Side-chain swaps in an antibody Fv against a Pseudomonas immunity protein

The site on this Pseudomonas immunity protein posed a mixed chemical problem. Its helices and loops placed nonpolar side chains beside acidic and basic ones, so a binder had to cover greasy surface without stranding charged groups away from water.

Target sequence: MSIVEQIVKNESVEDVLTLFALNKGLPSLDMMFSRYRREVIISGEFLRVYRRLFDEGVLAPGDNIIAAKGPNWKEPKFLSDKRYAV

Starting antibody Fv: VH: QVQLVESGGNVVQPGRSLRLSCTASGFSQKYYHLHWVRQAPDKGLEWVAIIIEDEIFIFYADSVKGRFTISRDNSKDTLYLQMNSLRAEDTAVYYCAKFPSFSSSGPDEGVWGQGTTVTVSS VL: DIQMTQSPSTLSASVGDRVTITCRASQSIEDALAWYQQKPGKAPKLLIYKGDILQSGVPSRFSGSGSGTEFTLTISGLQPDDFATYYCQQYWNDFTFGQGTKVEIK

Folding the sequences together gives this model.
């Protein structure tokens, strides 16, 4: 099981998107969740959380479809805890 | 059951304006990313614009920046493309498209409309 | 601006042939690549996304591979229905298409 798959399956949608939206646009994030945790897409949770992260200033619009850090961005706990060998 | 239908294509002179419409039906989740894509006669596909999440995120291809405006009227499930300062090279079939996503109910192969034709000529 | 270059531009083949189409990105797009099929007078149809994932309902003779900057679409055992134009598209930072590859009957 890849580190990406472990993170997507085990961590909150909020924490996963807080990290991965900085490097992947919405279509790639959609397909990542669709592959490993499809219920998040089906329920509408993915889009709801994605929108909320921008509204709350965790993420900000970038120059293209890849997001930038917002003023309220904080490193997700799973990353600061070094839960995954990288 | 997801359908996109384009309209508003016409023959116009260079420098004029035209507004295209795309009516969406059968979507269970509104506010998806929707696109305009065009195809000139005997040419390939060219992405034009995307709107994501109720106009919060709008992006354009460099060839149309400053001339085209994408917008949405969610009360009518309608996507628009306002095309100003039209040029001969804007001549194309214009498609409205939703790129693929895994939705809650069955296959999401992406959805394209039938296209509407814009001809810009003297 | 990411440029997507397809090769060849035109390809002649017979029913039963194995056909390979290449798409190259001007910078890394990881796996954010889709392949489309288009027939004259029709809208494009998605075949493959994420570089190698076959869309539901697409015949298994279609396959994709690659990541980073170089990607391939392979049709193993070409059928009459497969004579069409094929496009790659990146969805890494915008939605640029390749120029297309026309697959014609030999």
């Amino acid at each position: 099981m890849s580190i990406v798959e472990q993170i997507v399956k085990n961590e909150s949608v909020e924490d996963v998107l807080t990290l991965f939206a900085l490097n992947k646009g919405l279509p790639s994030l959609d397909m990542m969740f669709s592959r490993y945790r499809r219920e998040v897409i089906i329920s509408g949770e993915f889009l709801r959380v994605y929108r909320r992260l921008f509204d709350e200033g965790v993420l900000a619009p970038g120059d293209n479809i890849i997001a930038a850090k917002g003023p309220n961005w904080k490193e997700p706990k799973f990353l600061s805890d070094k839960r995954y060998a990288v | 059951q997801v359908q996109l239908v384009e309209s508003g294509g016409n023959v116009v002179q260079p420098g004029r304006s035209l507004r295209l419409s795309c009516t969406a039906s059968g979507f269970s989740q509104k506010y998806y990313h929707l696109h305009w894509v065009r195809q000139a006669p005997d040419k390939g596909l060219e992405w034009v614009a995307i709107i994501i999440e109720d106009e919060i995120f709008i992006f354009y291809a460099d060839s149309v920046k400053g001339r085209f405006t994408i917008s949405r009227d969610n009360s009518k499930d309608t996507l628009y493309l306002q095309m100003n300062s039209l040029r001969a090279e804007d001549t194309a079939v214009y498609y409205c498209a939703k790129f693929p996503s895994f939705s809650s109910s069955g296959p999401d192969e992406g959805v394209w409309g039938q296209g509407t034709t814009v001809t810009v000529s003297s | 601006d990411i440029q997507m270059t397809q090769s060849p531009s035109t390809l002649s083949a017979s029913v039963g042939d194995r056909v390979t189409i290449t798409c190259r990105a001007s910078q890394s797009i990881e796996d954010a690549l889709a392949w489309y099929q288009q027939k004259p007078g029709k809208a494009p149809k998605l075949l493959i996304y994420k570089g190698d994932i076959l869309q539901s309902g697409v015949p298994s003779r279609f396959s994709g591979s690659g990541s980073g900057t170089e990607f391939t679409l392979t049709i193993s055992g070409l059928q009459p229905d497969d004579f069409a134009t094929y496009y790659c598209q990146q969805y890494w930072n915008d939605f640029t298409f390749g120029q297309g590859t026309k697959v014609e009957i030999k």

All structures and binding changes described here were computed, and none was measured. Binder residues are marked HC (heavy chain) or LC (light chain) and numbered sequentially along each chain. Each mutant was built from and compared with the parent, meaning the best design up to that point.

1. LC N93S replaced a CDR-L3 asparagine that lay against target Asn64. With this swap, the complex was predicted to form much less readily. The mutant could not be placed reliably on the target. Serine is also polar but shorter, and it may have failed to reproduce the fit of asparagine against this loop.

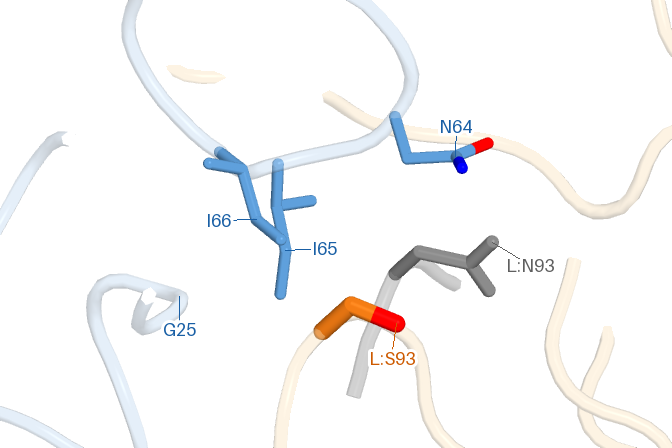
LC N93S is shown near target Asn64, Ile65 and Ile66, with the old side chain gray, the new one orange and target residues blue. These views use one predicted model apiece and draw its polar contacts as dashes; the text goes by what most predictions agree on, which may be fewer bonds.

2. HC F59K changed a CDR-H2 phenylalanine that covered target Asp63, Asn64 and Ile65. The modelled interaction lost a great deal of strength against the parent. No dependable binding arrangement emerged. Although lysine might have paired with the aspartate, the flat ring probably suited this stretch better than a flexible, charged chain.

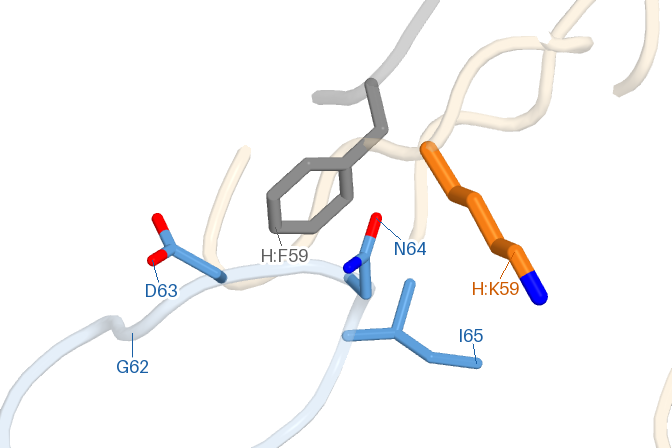
HC F59K is shown beside target Asp63, Asn64 and Ile65.

3. HC H33Y and HC F57M altered a histidine touching target Leu26 and a phenylalanine touching target Phe54. This binder was expected to engage the target far less tightly than the parent. Its placement was uncertain, and the comparison could not separate the effect of enlarging one ring from that of removing the other.

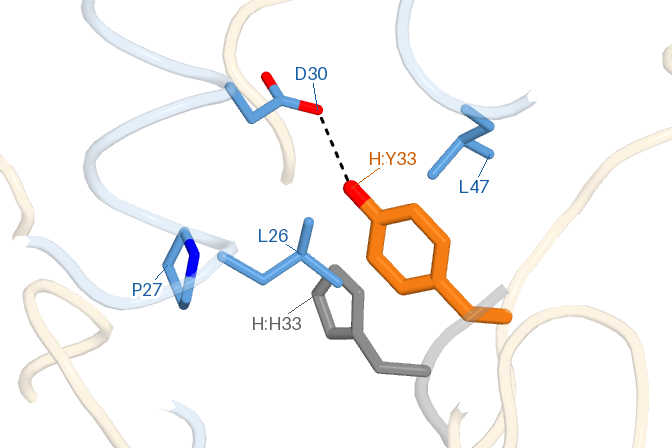
HC H33Y is shown with target Leu26, Pro27, Asp30 and Leu47.

4. HC E53D shortened a glutamate that formed a salt bridge with target Arg51, while HC F59M replaced the ring over target Asp63 to Ile65. Modelling suggested a large loss of affinity. No trustworthy complex was obtained. The swaps preserved charge and hydrophobicity, respectively, so reach or shape may have mattered at one or both positions.

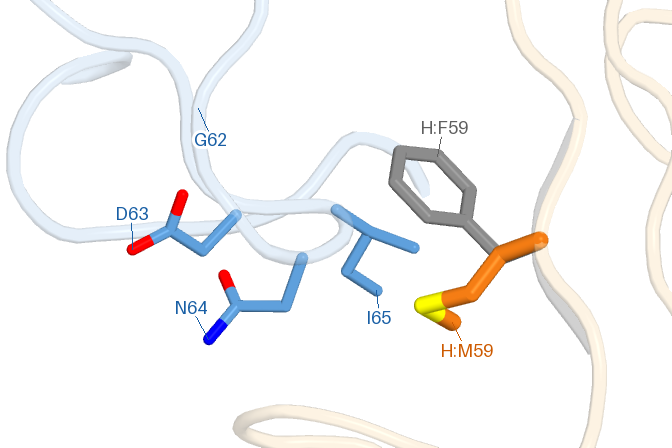
HC F59M is shown near target Asp63, Asn64 and Ile65, with the mutant laid onto the earlier design's pose.

5. HC H33Y, at the contact with target Leu26, was combined with HC F102G, which removed a CDR-H3 ring resting on target Ser34. The complex was predicted to form more readily, and this mutant became the parent. HC Tyr33 lay against target Leu26, Pro27 and Asp30 and hydrogen-bonded to the aspartate, as did the backbone of HC Gly102. LC Trp92 gained contact with target Asn23, while HC Asp54 lost its salt bridge to target Arg51. Tyrosine's reach and the room left by glycine plausibly helped the binder settle around target Asp30, although neither swap was tested alone.

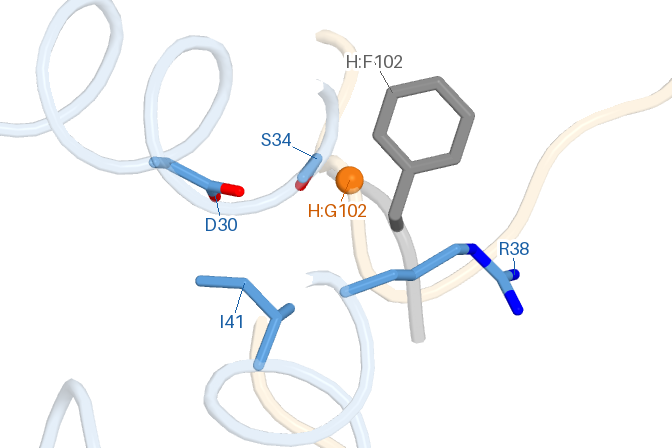
HC F102G is shown with target Asp30, Ser34, Arg38 and Ile41.

6. HC F57M, on its own, replaced a ring that in the new parent met target Tyr50 and Phe54. The computed interaction weakened sharply. Methionine still reached Tyr50 but not Phe54, and HC Phe99 lost contact with target Pro27. A broad aromatic face was probably needed to span both target rings, and this swap may also have accounted for the loss in mutant 3.

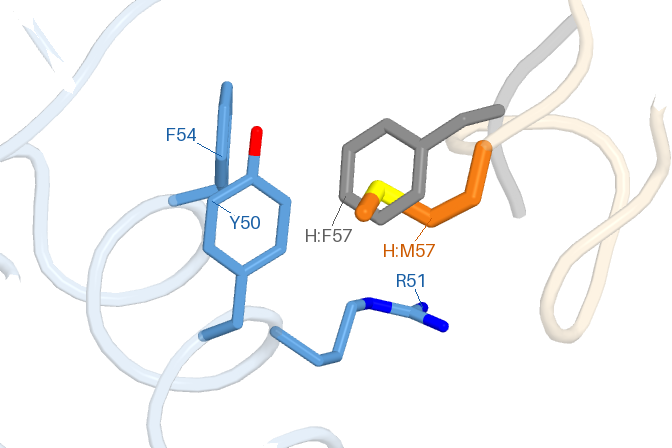
HC F57M is shown with target Tyr50, Arg51 and Phe54.

7. LC W92Q replaced a CDR-L3 tryptophan lying against target Asn23 and Ile66. The binder was predicted to engage the target less tightly than the parent. Glutamine hydrogen-bonded to the backbone of Asn23 but gave up the Ile66 contact. The polar bond apparently did not repay the lost hydrophobic surface.

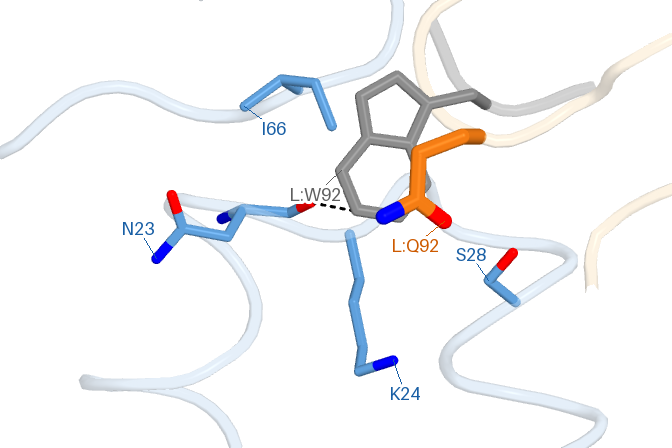
LC W92Q is shown with target Asn23, Lys24 and Ile66.

8. HC G102A added a methyl group where the backbone bonded to target Asp30, and HC S104L enlarged a serine that had no consistent partner. Modelling indicated that the binder lost much of its affinity. Its position on the target was unresolved. Alanine could have restricted a backbone turn open to glycine, or leucine could have been poorly accommodated near polar surface.

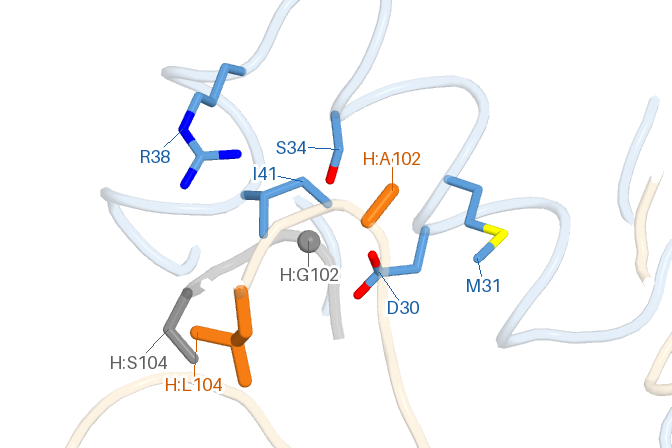
HC G102A and HC S104L are shown near target Asp30, Ser34, Arg38 and Ile41.

9. HC I56L changed an isoleucine resting on target Arg51, and LC F95Y added a hydroxyl to a ring touching target Pro27 and Ile65. Complex formation was predicted to become much less favorable. No reliable structure resulted. Burying a hydroxyl between nonpolar residues can be costly, but the altered branching at HC position 56 was also a possible cause.

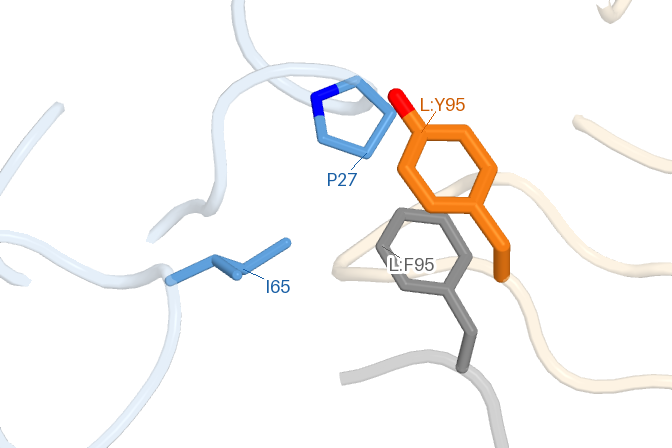
LC F95Y is shown with target Pro27 and Ile65.

10. HC K30I replaced a lysine with no regular target contact, and HC E53S trimmed the glutamate, which in this parent lay against target Leu47. The modelled interaction kept about the strength of the parent, which was retained. Neither new residue touched the target consistently, and HC Ser103 lost a backbone hydrogen bond to target Arg38. Both original side chains therefore seemed dispensable here, unless their effects cancelled.

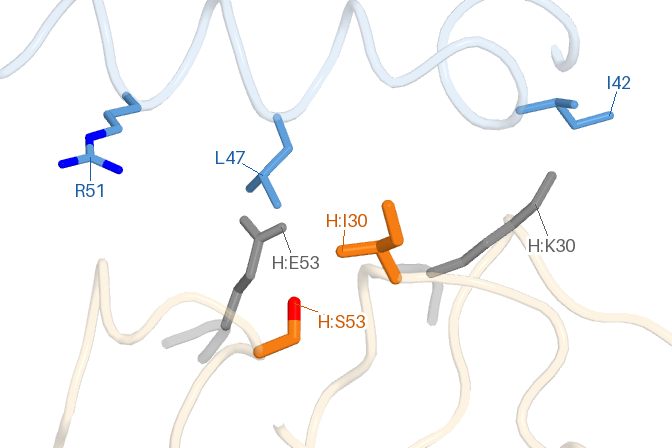
HC E53S and HC K30I are shown with target Ile42, Leu47 and Arg51.

11. HC I52F enlarged a residue touching target Leu26. LC N93Q lengthened the asparagine, which now met target Ile66 and shared a backbone-to-backbone hydrogen bond with target Ile65. This binder was expected to hold the target far less tightly than the parent. HC Phe52 reached target Leu26, Leu47, Tyr50 and Arg51, but LC Gln93 only grazed the two isoleucines. The binder moved, bringing HC Ser103 against target Ile41 while HC Tyr33, HC Phe99 and LC Tyr49 lost close contact with target Asp30, Pro27 and Met31, respectively. Extra bulk at either position may have levered it off these residues.

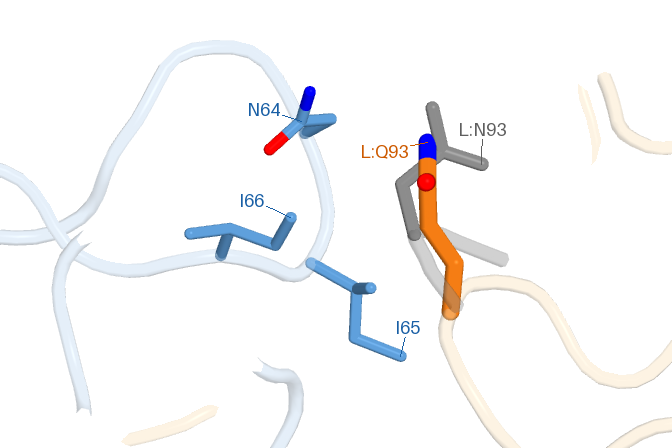
LC N93Q is shown beside target Asn64, Ile65 and Ile66.

12. HC Y33N removed the ring that covered target Leu26 and Pro27 and bonded to Asp30, while HC P100V replaced a proline that only brushed target Met31. Modelling pointed to a steep fall in affinity. The mutant found no well-defined placement. Asparagine probably lacked the reach and surface of tyrosine, and losing proline may also have loosened CDR-H3.

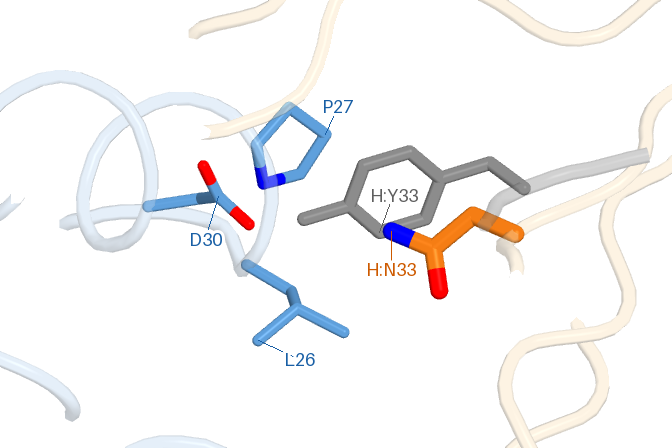
HC Y33N is shown with target Leu26, Pro27 and Asp30.

13. HC Y31F and LC Y49F removed hydroxyls from tyrosines touching target Leu47 and Met31, respectively. The complex was predicted to form about as readily as before, and the parent was kept. LC Phe49, a framework residue, preserved the Met31 contact, whereas HC Phe31 no longer met the target steadily. The backbone bond from HC Ser103 to target Arg38 and the contact of LC Trp92 with target Asn23 also lapsed. Neither hydroxyl appeared essential.

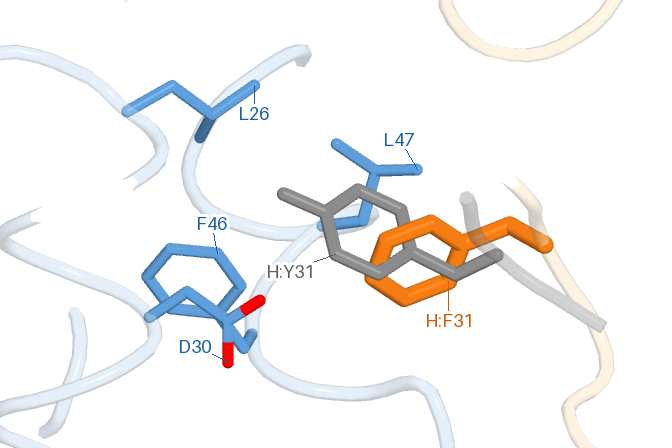
HC Y31F is shown with target Leu26, Asp30, Phe46 and Leu47.

14. HC P100E put an acid in place of the proline at the edge of target Met31. The computed interaction was far weaker than that of the parent. The glutamate found no lasting partner, and the binder changed position. LC Asp31 gained a salt bridge to target Arg35, but LC Lys50 came close to that same positive charge. LC Tyr49 and Lys50 left target Met31, and HC Ser103 lost its backbone bond to target Arg38. Proline probably contributed indirectly, by shaping CDR-H3.

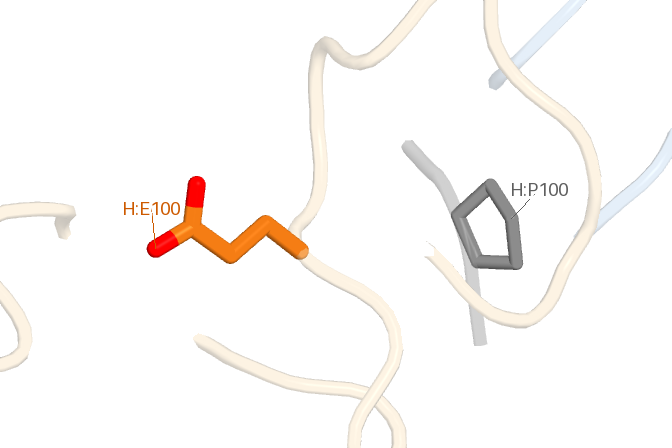
HC P100E is shown with the old binder laid onto the new pose and no target residue close enough to be drawn.

15. HC F57I put a branched aliphatic residue in place of the ring spanning target Tyr50 and Phe54. The binder was predicted to engage the target much less tightly than the parent. No credible binding geometry was found. Together with the methionine result, this suggested that hydrophobicity alone could not substitute for an aromatic face.

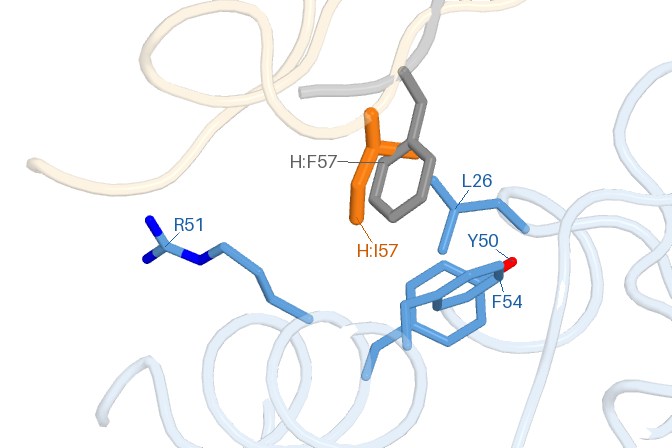
HC F57I is shown with target Leu26, Tyr50, Arg51 and Phe54.

16. HC I52L altered the branching next to target Leu26, and HC F59M replaced the ring lying on target Asn64 and Ile65. Modelling suggested that affinity dropped greatly. The arrangement of the complex remained uncertain. Every mutant lacking HC Phe59 had fared poorly, which implicated that ring, although a contribution from the leucine could not be excluded.

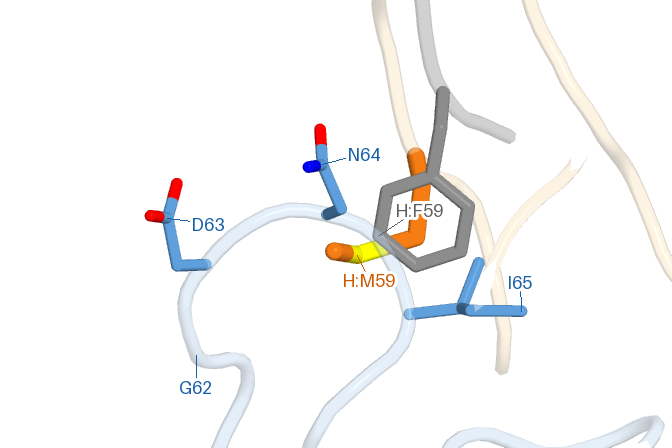
HC F59M is shown beside target Asp63, Asn64 and Ile65.

17. HC S104D introduced an acid at a CDR-H3 serine that had no stable contact in the parent. The complex was predicted to form more readily, and this mutant became the parent. The backbone of HC Asp104 hydrogen-bonded to target Arg38, and HC Phe99 gained contact with target Met31. Negative charge near the arginine may have helped seat the loop, although no salt bridge was seen.

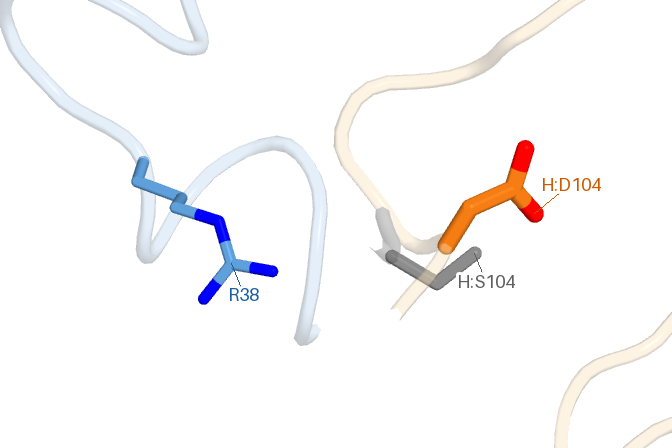
HC S104D is shown with target Arg38.

18. LC Y91F removed the hydroxyl from a CDR-L3 tyrosine touching target Pro27 and Met31. The modelled interaction lost strength against the parent. Phenylalanine kept only the Pro27 contact, and HC Phe99 also left Met31, while LC Trp92 gained contact with target Lys24. The hydroxyl may have helped hold these rings around the methionine, although it had formed no apparent hydrogen bond to the target.

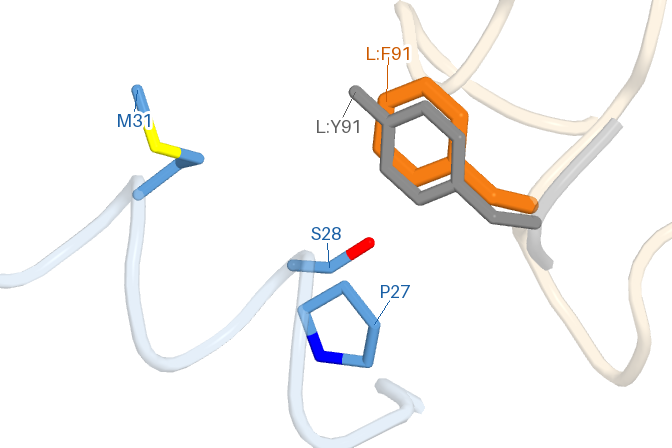
LC Y91F is shown with target Pro27, Ser28 and Met31.

The best design overall was mutant 17, carrying HC H33Y, F102G and S104D. It was predicted to bind far better than the starting Fv, with moderate confidence in the modelled interface.

Final sequence: VH: QVQLVESGGNVVQPGRSLRLSCTASGFSQKYYYLHWVRQAPDKGLEWVAIIIEDEIFIFYADSVKGRFTISRDNSKDTLYLQMNSLRAEDTAVYYCAKFPSGSDSGPDEGVWGQGTTVTVSS VL: DIQMTQSPSTLSASVGDRVTITCRASQSIEDALAWYQQKPGKAPKLLIYKGDILQSGVPSRFSGSGSGTEFTLTISGLQPDDFATYYCQQYWNDFTFGQGTKVEIK

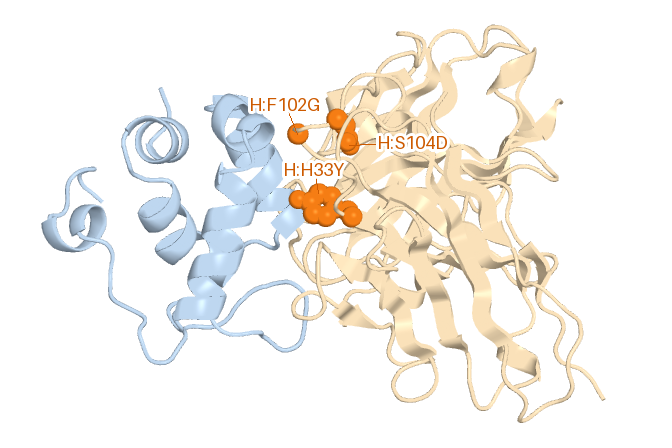
The whole final complex is shown with the target pale blue, the binder pale orange and side chains that differ from the start as orange spheres.

The predictions favored aromatic cover for the target's nonpolar surface. HC Phe57 spanned target Tyr50 and Phe54, HC Phe59 lay on target Asn64 and Ile65, and LC Trp92 reached target Ile66. LC Tyr91 and HC Phe99 covered target Pro27 and Met31, with LC Phe95 linking Pro27 to Ile65. LC Asn93 suited the loop around target Ile65, and HC Pro100 appeared to support CDR-H3.

Around target Asp30 and Arg38, the predictions favored hydrogen bonding from a tyrosine at HC position 33 and from a CDR-H3 carrying Gly102 and Asp104, the first two supported only as a pair. Target Asp30 also bonded to HC Ser101. The salt bridge from LC Glu30 to target Lys24 was present in both the starting and final designs but went untested.

The predictions argued against replacing the interface rings with aliphatic or polar side chains, removing the hydroxyl of LC Tyr91, resizing LC Asn93 or giving up HC Pro100. Changes to HC Ile52, HC Ile56 and LC Phe95 also looked risky, although they were tried only alongside other swaps. HC positions 30, 31 and 53 and the hydroxyl of LC Tyr49 appeared more tolerant, but changing them brought no predicted gain.